User: The target is a DUF465 domain-containing protein from Mesorhizobium sp. NZP2298: MRGRSWIKALRQDEARLVRARIAELERNLTAASPARGRQQRQEAGHELRNAKLRLERLQECIASIP

The starting antibody Fv, numbered sequentially along each chain, is: VH: QVQLQQSGAELVRPGTSVKVSCKASGYTFTNYLMEWIKQRPGQGLEWIGVINPGDGDTNYNEKFRVKATLTADKSSSTAYMQLSSLTSDDSAVYFCARSTYDYWGQGTLVTVSA VL: DIVMTQAAPSVPVTPGESVSISCRSSKSLVDSSGNTYLFWFLQRPGQSPQVLIYRLSNRFSGVPDRFSGSGSGTAFTLRISRVEAEDVGVYYCMQILTTTHTFGSGTRLEIK

Computed backbone of the complex, before any changes:
């Protein structure tokens, strides 16, 4: 990979990290963790929405790199 | 779980070469870039370069372009860094890290001594 | 190359108090989509660096919420509230906006 392609590869790895976190958060919310309180579930839901927004911004960045 | 296991400490003479290994486990080796970082004793961190284990392509910090050679072996999930023409300035701990820097190897001490 | 500057080589703190660690970049770390490619790491004595904060203000999984990152395109702050003994070590900022990644010189957190 050359200059801009190295940046694109790095952003793709960052996106993979965010997707893995999103999947983890979705599993936690679906499994209804008995050790978690209502506030912790609400915080996880907020984090999930924020992670999805970050993924969209990364995907826009990736798409703009030739 | 993800683990990066580096080879053991090296005591070598000036003018020789050394090859440090970084064995990956717990993830698909070719899905992530592998970074290499230098830390001299009591000093900060310097980025050496990166390898794409999928195709073997590399990108180096210009400071290290002649000094370091990065390779990867997909069959053993192992990345390598060779340092050539060693001098005392190369004495340092060398780390591998998976891209996004979420996992680091334990470091390999290289000591260059006359 | 983008130069990352941590002006303070060390900062002292009393356990239980808060501290801020500063970092500056020679160029903006913000891309056209609004992403800021600034990371914070902690290296505890005898250990490898570990990521604390990615992309300016996002805590990595398992990092306590007493760690927070903030900043502009060229000036960045890591805040540690209610400092604990295990927080001792050297803190590094780093940028990955460009192909050559660069680190700050590090700031050692010292317990008074």
């Amino acid at each position: 990979m050359r200059g801009r392609s190295w940046i694109k590869a790095l952003r793709q790895d960052e996106a993979r990290l965010v997707r893995a976190r999103i999947a983890e958060l979705e599993r936690n919310l679906t499994a209804a963790s008995p050790a978690r309180g209502r506030q912790q579930r609400q915080e996880a839901g907020h984090e999930l929405r924020n992670a999805k927004l970050r993924l969209e911004r990364l995907q826009e960045c990736i798409a703009s790199i030739p | 779980q993800v683990q990066l296991q580096q080879s053991g400490a090296e005591l070598v003479r000036p003018g020789t070469s050394v090859k440090v290994s970084c064995k990956a486990s717990g993830y698909t080796f070719t899905n992530y870039l592998m970074e290499w970082i230098k830390q001299r004793p009591g000093q900060g961190l310097e980025w050496i370069g990166v390898i794409n284990p999928g195709d073997g392509d590399t990108n180096y910090n210009e400071k290290f372009r002649v000094k370091a050679t990065l390779t990867a072996d997909k069959s053993s999930s192992t990345a390598y860094m060779q340092l050539s023409s060693l001098t005392s300035d190369d004495s340092a701990v060398y780390f591998c890290a998976r891209s996004t820097y979420d996992y680091w190897g334990q470091g390999t001490l290289v000591t260059v001594s006359a | 190359d983008i130069v990352m500057t941590q002006a303070a080589p060390s900062v002292p703190v009393t356990p239980g108090e808060s501290v801020s660690i500063s970092c500056r970049s020679s160029k903006s770390l913000v891309d056209s989509s609004g992403n800021t490619y600034l990371f914070w790491f902690l290296q505890r004595p005898g250990q490898s660096p570990q990521v604390l904060i990615y992309r300016l203000s996002n805590r990595f999984s398992g990092v306590p919420d007493r760690f927070s990152g903030s900043g502009s395109g060229t000036a960045f702050t890591l805040r540690i509230s209610r400092v604990e003994a295990e927080d001792v070590g050297v803190y590094y900022c780093m940028q990955i906006l460009t192909t050559t990644h660069t680190f700050g010189s590090g700031t050692r957190l010292e317990i008074k």

Advisor: The structures and binding effects, however plausible, are computed rather than measured.

User: Heavy Leu33 touches target Trp6 and Ala9, and its backbone hydrogen-bonds to Asp13. Light Ser33 grazes target Arg57, Glu60 and Cys61. What do heavy Leu33 to Phe and light Ser33 to Asn do to the complex?

Advisor: They are predicted to weaken it. No reliable pose emerges, so the cause is unclear. The starting design remains the current lead.

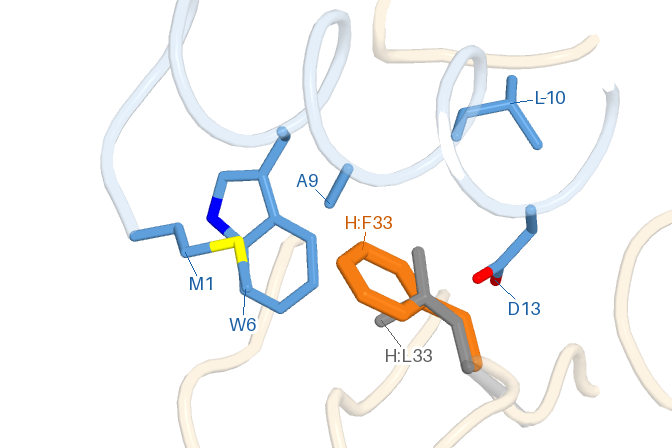
Heavy Leu33 to Phe overlaid on the earlier pose near Trp6 and Asp13, with old side chain gray, new orange and target blue. These views use one predicted model apiece and draw its polar contacts as dashes; the text counts only contacts that most of the models share.

User: Heavy Ser99, in CDR-H3, hydrogen-bonds to target Asp13. Claim: heavy Ser99 to Arg with heavy Leu33 to Phe binds better. Agree?

Advisor: Disagree; predicted binding is far worse, with no dependable pose. Arginine complements aspartate's charge but may be too long to fit.

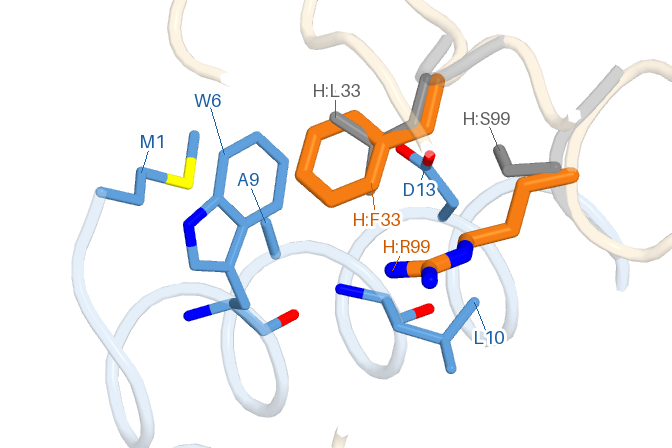
Heavy Leu33 to Phe and Ser99 to Arg overlaid near target Trp6 and Asp13.

User: Heavy Thr100 contacts target Asp13 and Glu14. Light Arg55 forms a salt bridge with Glu14 and lies near target Arg54 and Leu58. What's the effect of heavy Thr100 to Lys with light Arg55 to Glu?

Advisor: Strongly negative, by prediction. The pose is uncertain, but replacing the bridging arginine with an acid could repel Glu14.

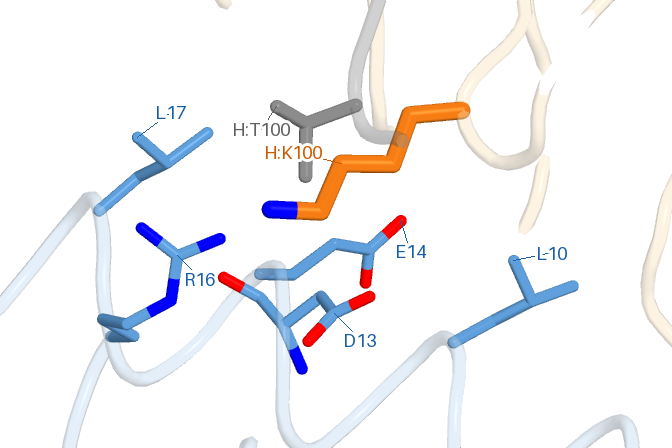
Heavy Thr100 to Lys near target Asp13, Glu14 and Leu17.

User: Is heavy Leu33 to Phe with heavy Ser99 to Lys favourable, given that both original residues bond to target Asp13?

Advisor: No, it is modelled as highly unfavourable, again without a settled pose. Crowding is plausible, though either substitution could be responsible.

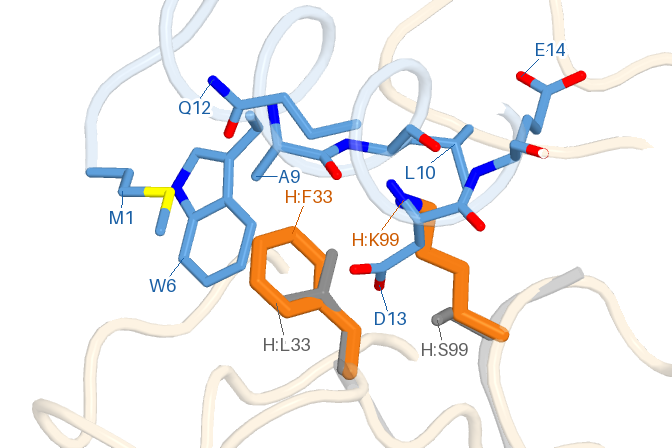
Heavy Leu33 to Phe and Ser99 to Lys overlaid near target Trp6 and Asp13.

User: Heavy Leu33 lies against target Trp6, which heavy Thr58 only brushes. Imagine heavy Leu33 to Asn with heavy Thr58 to Leu. How would affinity compare?

Advisor: Expected affinity is lower. No pose is trustworthy, but polar asparagine may suit the Trp6 and Ala9 surface less than leucine.

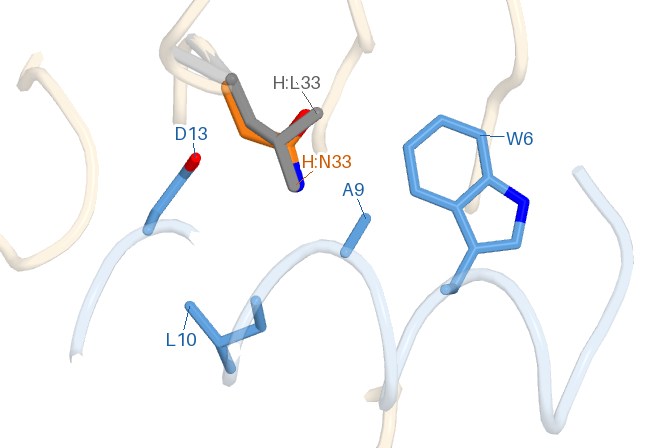
Heavy Leu33 to Asn overlaid near target Trp6, Ala9 and Asp13.

User: What do heavy Ser99 to Tyr and light Arg55 to Trp do, replacing partners of target Asp13 and Glu14?

Advisor: They greatly weaken the predicted complex, leaving its geometry unresolved. Bulky rings probably substitute poorly for a compact hydroxyl and a positive charge.

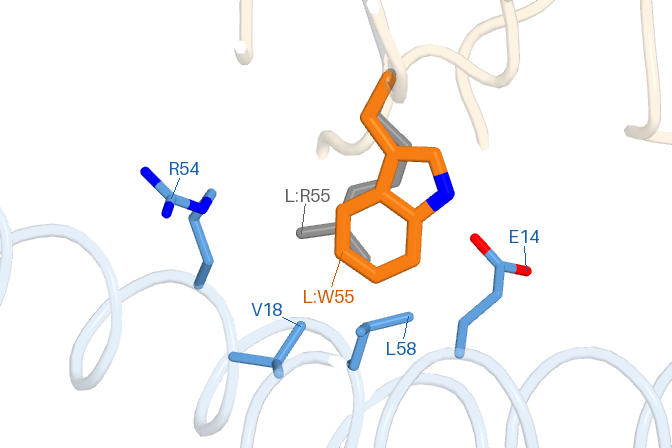
Light Arg55 to Trp overlaid near target Glu14, Arg54 and Leu58.

User: Heavy Tyr32 contacts target Asp13 and Arg16. Light Ile96 touches target Leu10, and its backbone bonds to Arg11. Claim: heavy Tyr32 to Asp with light Ile96 to Ser binds better.

Advisor: Disagree; computed binding is far worse, without a credible pose. Both substitutions remove nonpolar surface, and the new acid might repel Asp13.

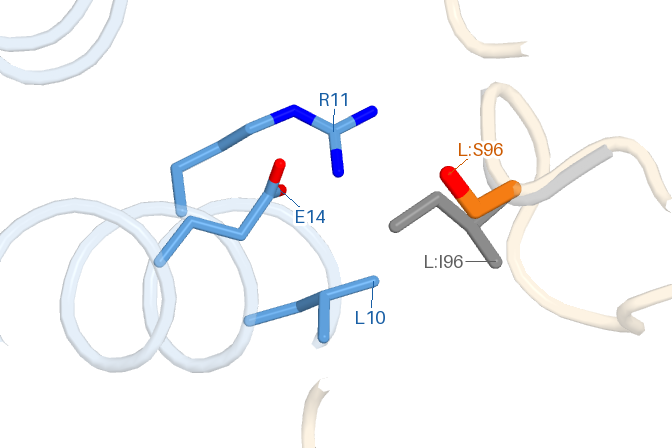
Light Ile96 to Ser overlaid near target Leu10, Arg11 and Glu14.

User: In CDR-L1, light Tyr37 hydrogen-bonds to target Arg11 and touches Glu14, while Ser33 skims Glu60 and Cys61. What's the effect of light Ser33 to Phe with light Tyr37 to Phe?

Advisor: Positive in the predictions, making this the current lead. Light Phe33 rests against target Glu60, Cys61 and Ser64, while light Phe37 meets Arg11 without the hydrogen bond. Added helix coverage may help, but the contributions aren't separated.

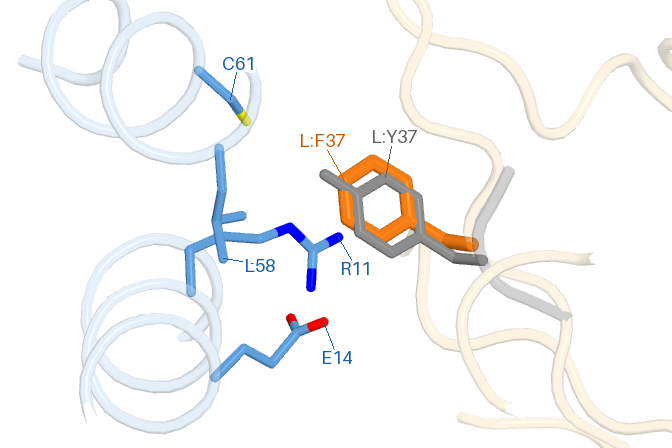
Light Tyr37 to Phe near target Arg11 and Glu14.

User: Heavy Asn59 touches target Trp6, and light Asn58 hydrogen-bonds to target Arg54. Is heavy Asn59 to Trp with light Asn58 to Leu favourable?

Advisor: Yes, it is predicted to be, and both substitutions join the current lead. Heavy Trp59 spans target Arg2, Gly3 and Trp6, and light Leu58 lies along Arg54. Broader packing may contribute, alongside new hydrogen bonds from heavy Thr58, light Asn35 and light Arg55.

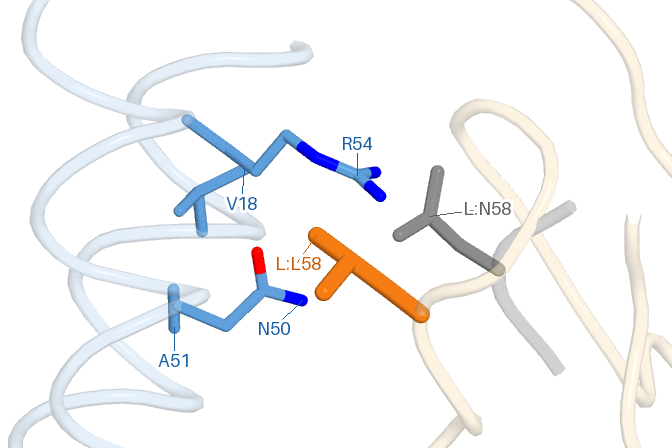
Light Asn58 to Leu near target Val18, Ala51 and Arg54.

User: Heavy Thr100 sits in CDR-H3 by target Asp13, and light Ser61 hydrogen-bonds to target Glu24. How would affinity compare with heavy Thr100 to Gln and light Ser61 to Phe?

Advisor: Modelled affinity is lower. Heavy Gln100 bonds to target Leu10's backbone and touches Glu14 and Leu17, while light Phe61 meets Arg21. These gains apparently don't repay losing the Glu24 bond and several other light-chain contacts.

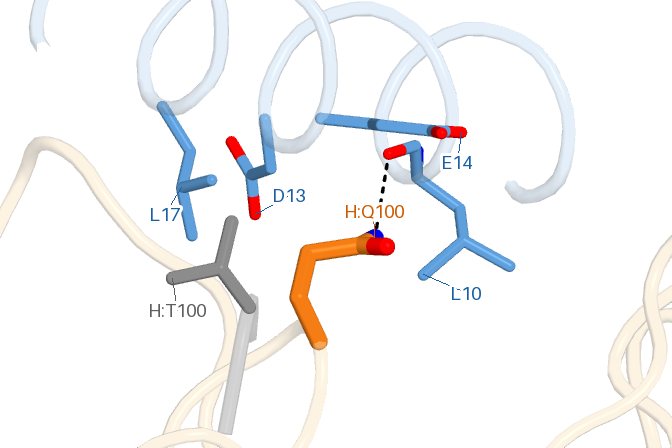
Heavy Thr100 to Gln near target Leu10, Glu14 and Leu17.

User: Heavy Ser99 bonds to target Asp13, and light Ile96 contacts Leu10, Arg11 and Glu14. What do heavy Ser99 to Leu and light Ile96 to Gly do?

Advisor: They sharply weaken predicted binding, and the pose changes. Heavy Leu99 touches Leu10 and Asp13 without the hydrogen bond, and light Gly96 hardly reaches the target. Both losses may matter.

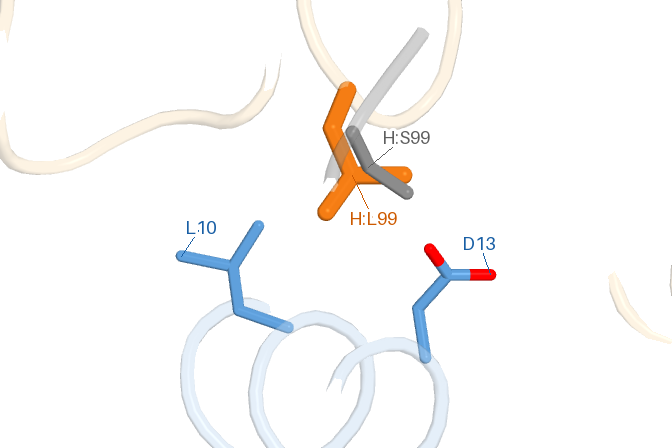
Heavy Ser99 to Leu near target Leu10 and Asp13.

User: Heavy Glu35 grazes target Leu10, and light Phe60 rests on target Leu17. Claim: heavy Glu35 to Pro with light Phe60 to Trp binds better.

Advisor: Agree, by prediction; it becomes the current lead. Light Trp60 covers target Leu17 and Arg21, which light Phe39 and Tyr54 respectively also reach, though light Ile96 leaves Leu10. This aromatic cluster plausibly helps. Heavy Pro35 makes no steady contact but could act indirectly.

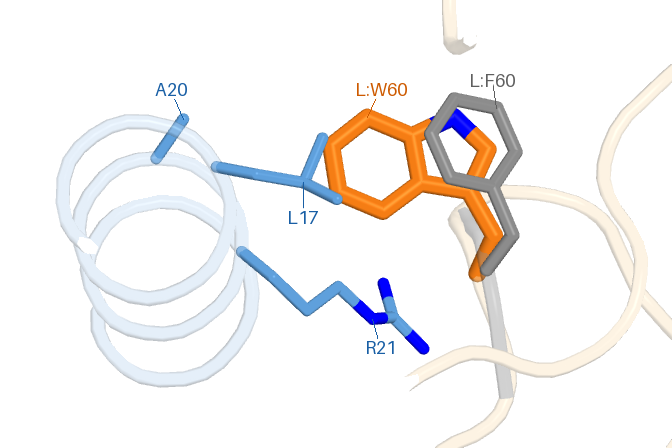
Light Phe60 to Trp near target Leu17, Ala20 and Arg21.

User: Heavy Asn31's backbone bonds to target Arg16, and light Phe33 covers target Glu60, Cys61 and Ser64. What's the effect of heavy Asn31 to Trp with light Phe33 to Ser?

Advisor: Neutral in the models, so the current lead stays. Both new residues only skim the target. Light Phe33 therefore seems dispensable, unless the tryptophan compensates in a way the contacts don't show.

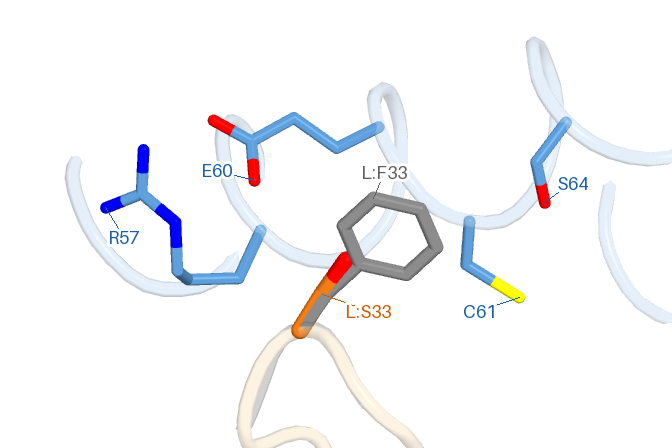
Light Phe33 to Ser near target Arg57, Glu60 and Cys61.

User: Light Phe37 contacts target Arg11 and Glu14, and light Thr99 touches target Trp6. Is light Phe37 to Tyr with light Thr99 to Glu favourable?

Advisor: No, it is computed to be very unfavourable. Light Tyr37 keeps those contacts and light Glu99 meets Trp6 and Ile7, but heavy Asn52 and Asp57 lose Trp6, and the salt bridge to target Arg2 breaks. A charge beside this nonpolar patch may be disruptive, though tyrosine could share the blame.

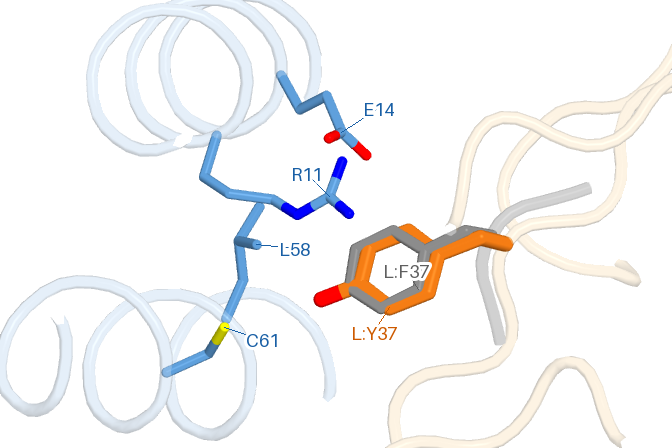
Light Phe37 to Tyr near target Arg11 and Glu14.

User: Heavy Asp57 bridges to target Arg2 and bonds to Trp6, while light Leu58 touches target Arg54. How would affinity compare with heavy Asp57 to Asn and light Leu58 to Gly?

Advisor: Predicted affinity is comparable, and the current lead stands. Both positions nearly lose contact, while light Tyr54 and Arg55 settle against target Arg54, perhaps compensating. The Arg2 salt bridge appears nonessential.

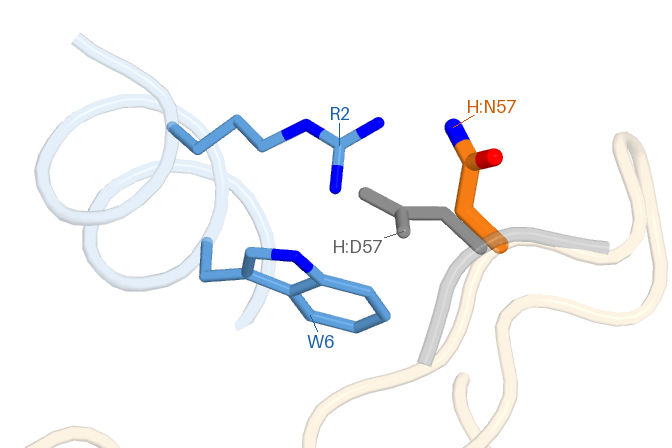
Heavy Asp57 to Asn near target Arg2 and Trp6.

User: Heavy Thr58's backbone bonds to target Arg2, and light Phe33 lies against target Glu60. What do heavy Thr58 to Ala and light Phe33 to Asp do?

Advisor: They weaken the modelled complex greatly. Heavy Ala58 keeps the backbone bond. Light Asp33 bonds to target Cys61's backbone but sits close to Glu60, making charge repulsion a likely cause.

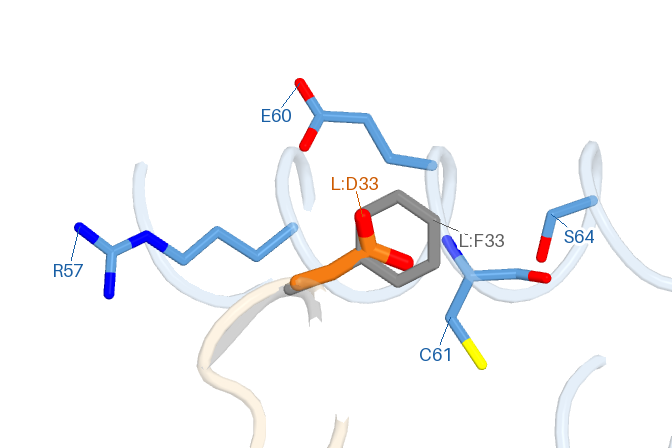
Light Phe33 to Asp near target Glu60 and Cys61.

User: Heavy Val50 touches target Trp6, and light Phe37 contacts target Arg11 and Glu14. Claim: heavy Val50 to Phe with light Phe37 to Glu binds better.

Advisor: Disagree; expected binding is far worse, with no reliable pose. Crowding at Trp6 and repulsion from Glu14 are both possible.

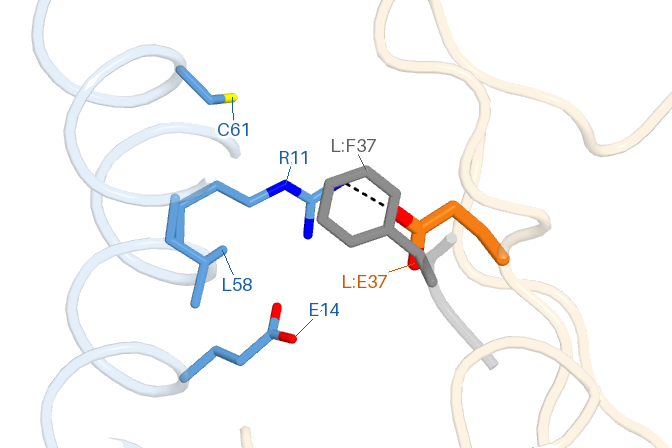
Light Phe37 to Glu near target Arg11 and Glu14.

User: What's the effect of heavy Val50 to Phe, at target Trp6, with light Phe33 to Thr, at target Glu60, Cys61 and Ser64?

Advisor: Strongly negative, as predicted. Heavy Phe50 reaches Trp6 and Leu10, and light Thr33 keeps Glu60 and Cys61. However, light Arg55's bridge to target Glu14 disappears, as do some aromatic contacts with Leu17 and Arg21. The larger heavy side chain may displace the helix.

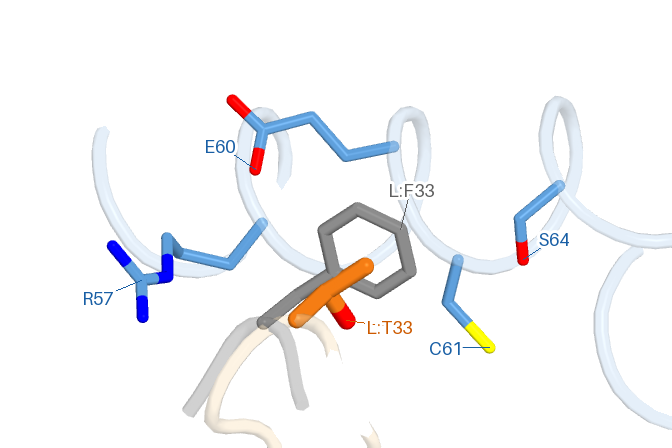
Light Phe33 to Thr near target Glu60, Cys61 and Ser64.

User: Which design is best overall?

Advisor: The current lead, predicted to bind far better than the start. It carries heavy Glu35 to Pro and Asn59 to Trp, plus light Ser33 to Phe, Tyr37 to Phe, Asn58 to Leu and Phe60 to Trp: VH: QVQLQQSGAELVRPGTSVKVSCKASGYTFTNYLMPWIKQRPGQGLEWIGVINPGDGDTWYNEKFRVKATLTADKSSSTAYMQLSSLTSDDSAVYFCARSTYDYWGQGTLVTVSA VL: DIVMTQAAPSVPVTPGESVSISCRSSKSLVDSFGNTFLFWFLQRPGQSPQVLIYRLSLRWSGVPDRFSGSGSGTAFTLRISRVEAEDVGVYYCMQILTTTHTFGSGTRLEIK

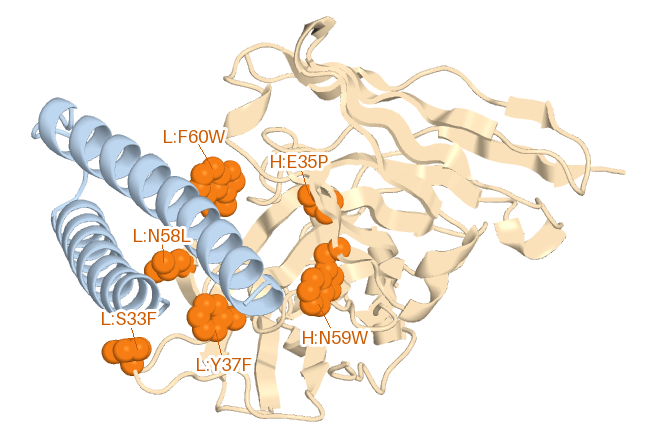
The final complex, target pale blue and binder pale orange, with substituted side chains as orange spheres.

User: What does this target want from a binder?

Advisor: The predictions favour aromatic coverage of its helices: heavy Trp59 at target Trp6, light Phe37 at Arg11, and light Trp60 at Leu17 and Arg21. They also favour keeping small, polar heavy Ser99 at Asp13, positive light Arg55 at Glu14, and aliphatic heavy Leu33, heavy Val50 and light Ile96 along the stretch from Trp6 to Glu14. Light Phe33, light Leu58 and heavy Asp57 appear more replaceable.

They disfavour added bulk at heavy 33, 50 and 99, shrinking light 96, and acids near target Asp13, Glu14, Glu60 or Ile7. Because every variant pairs substitutions, these single-position preferences remain inferences.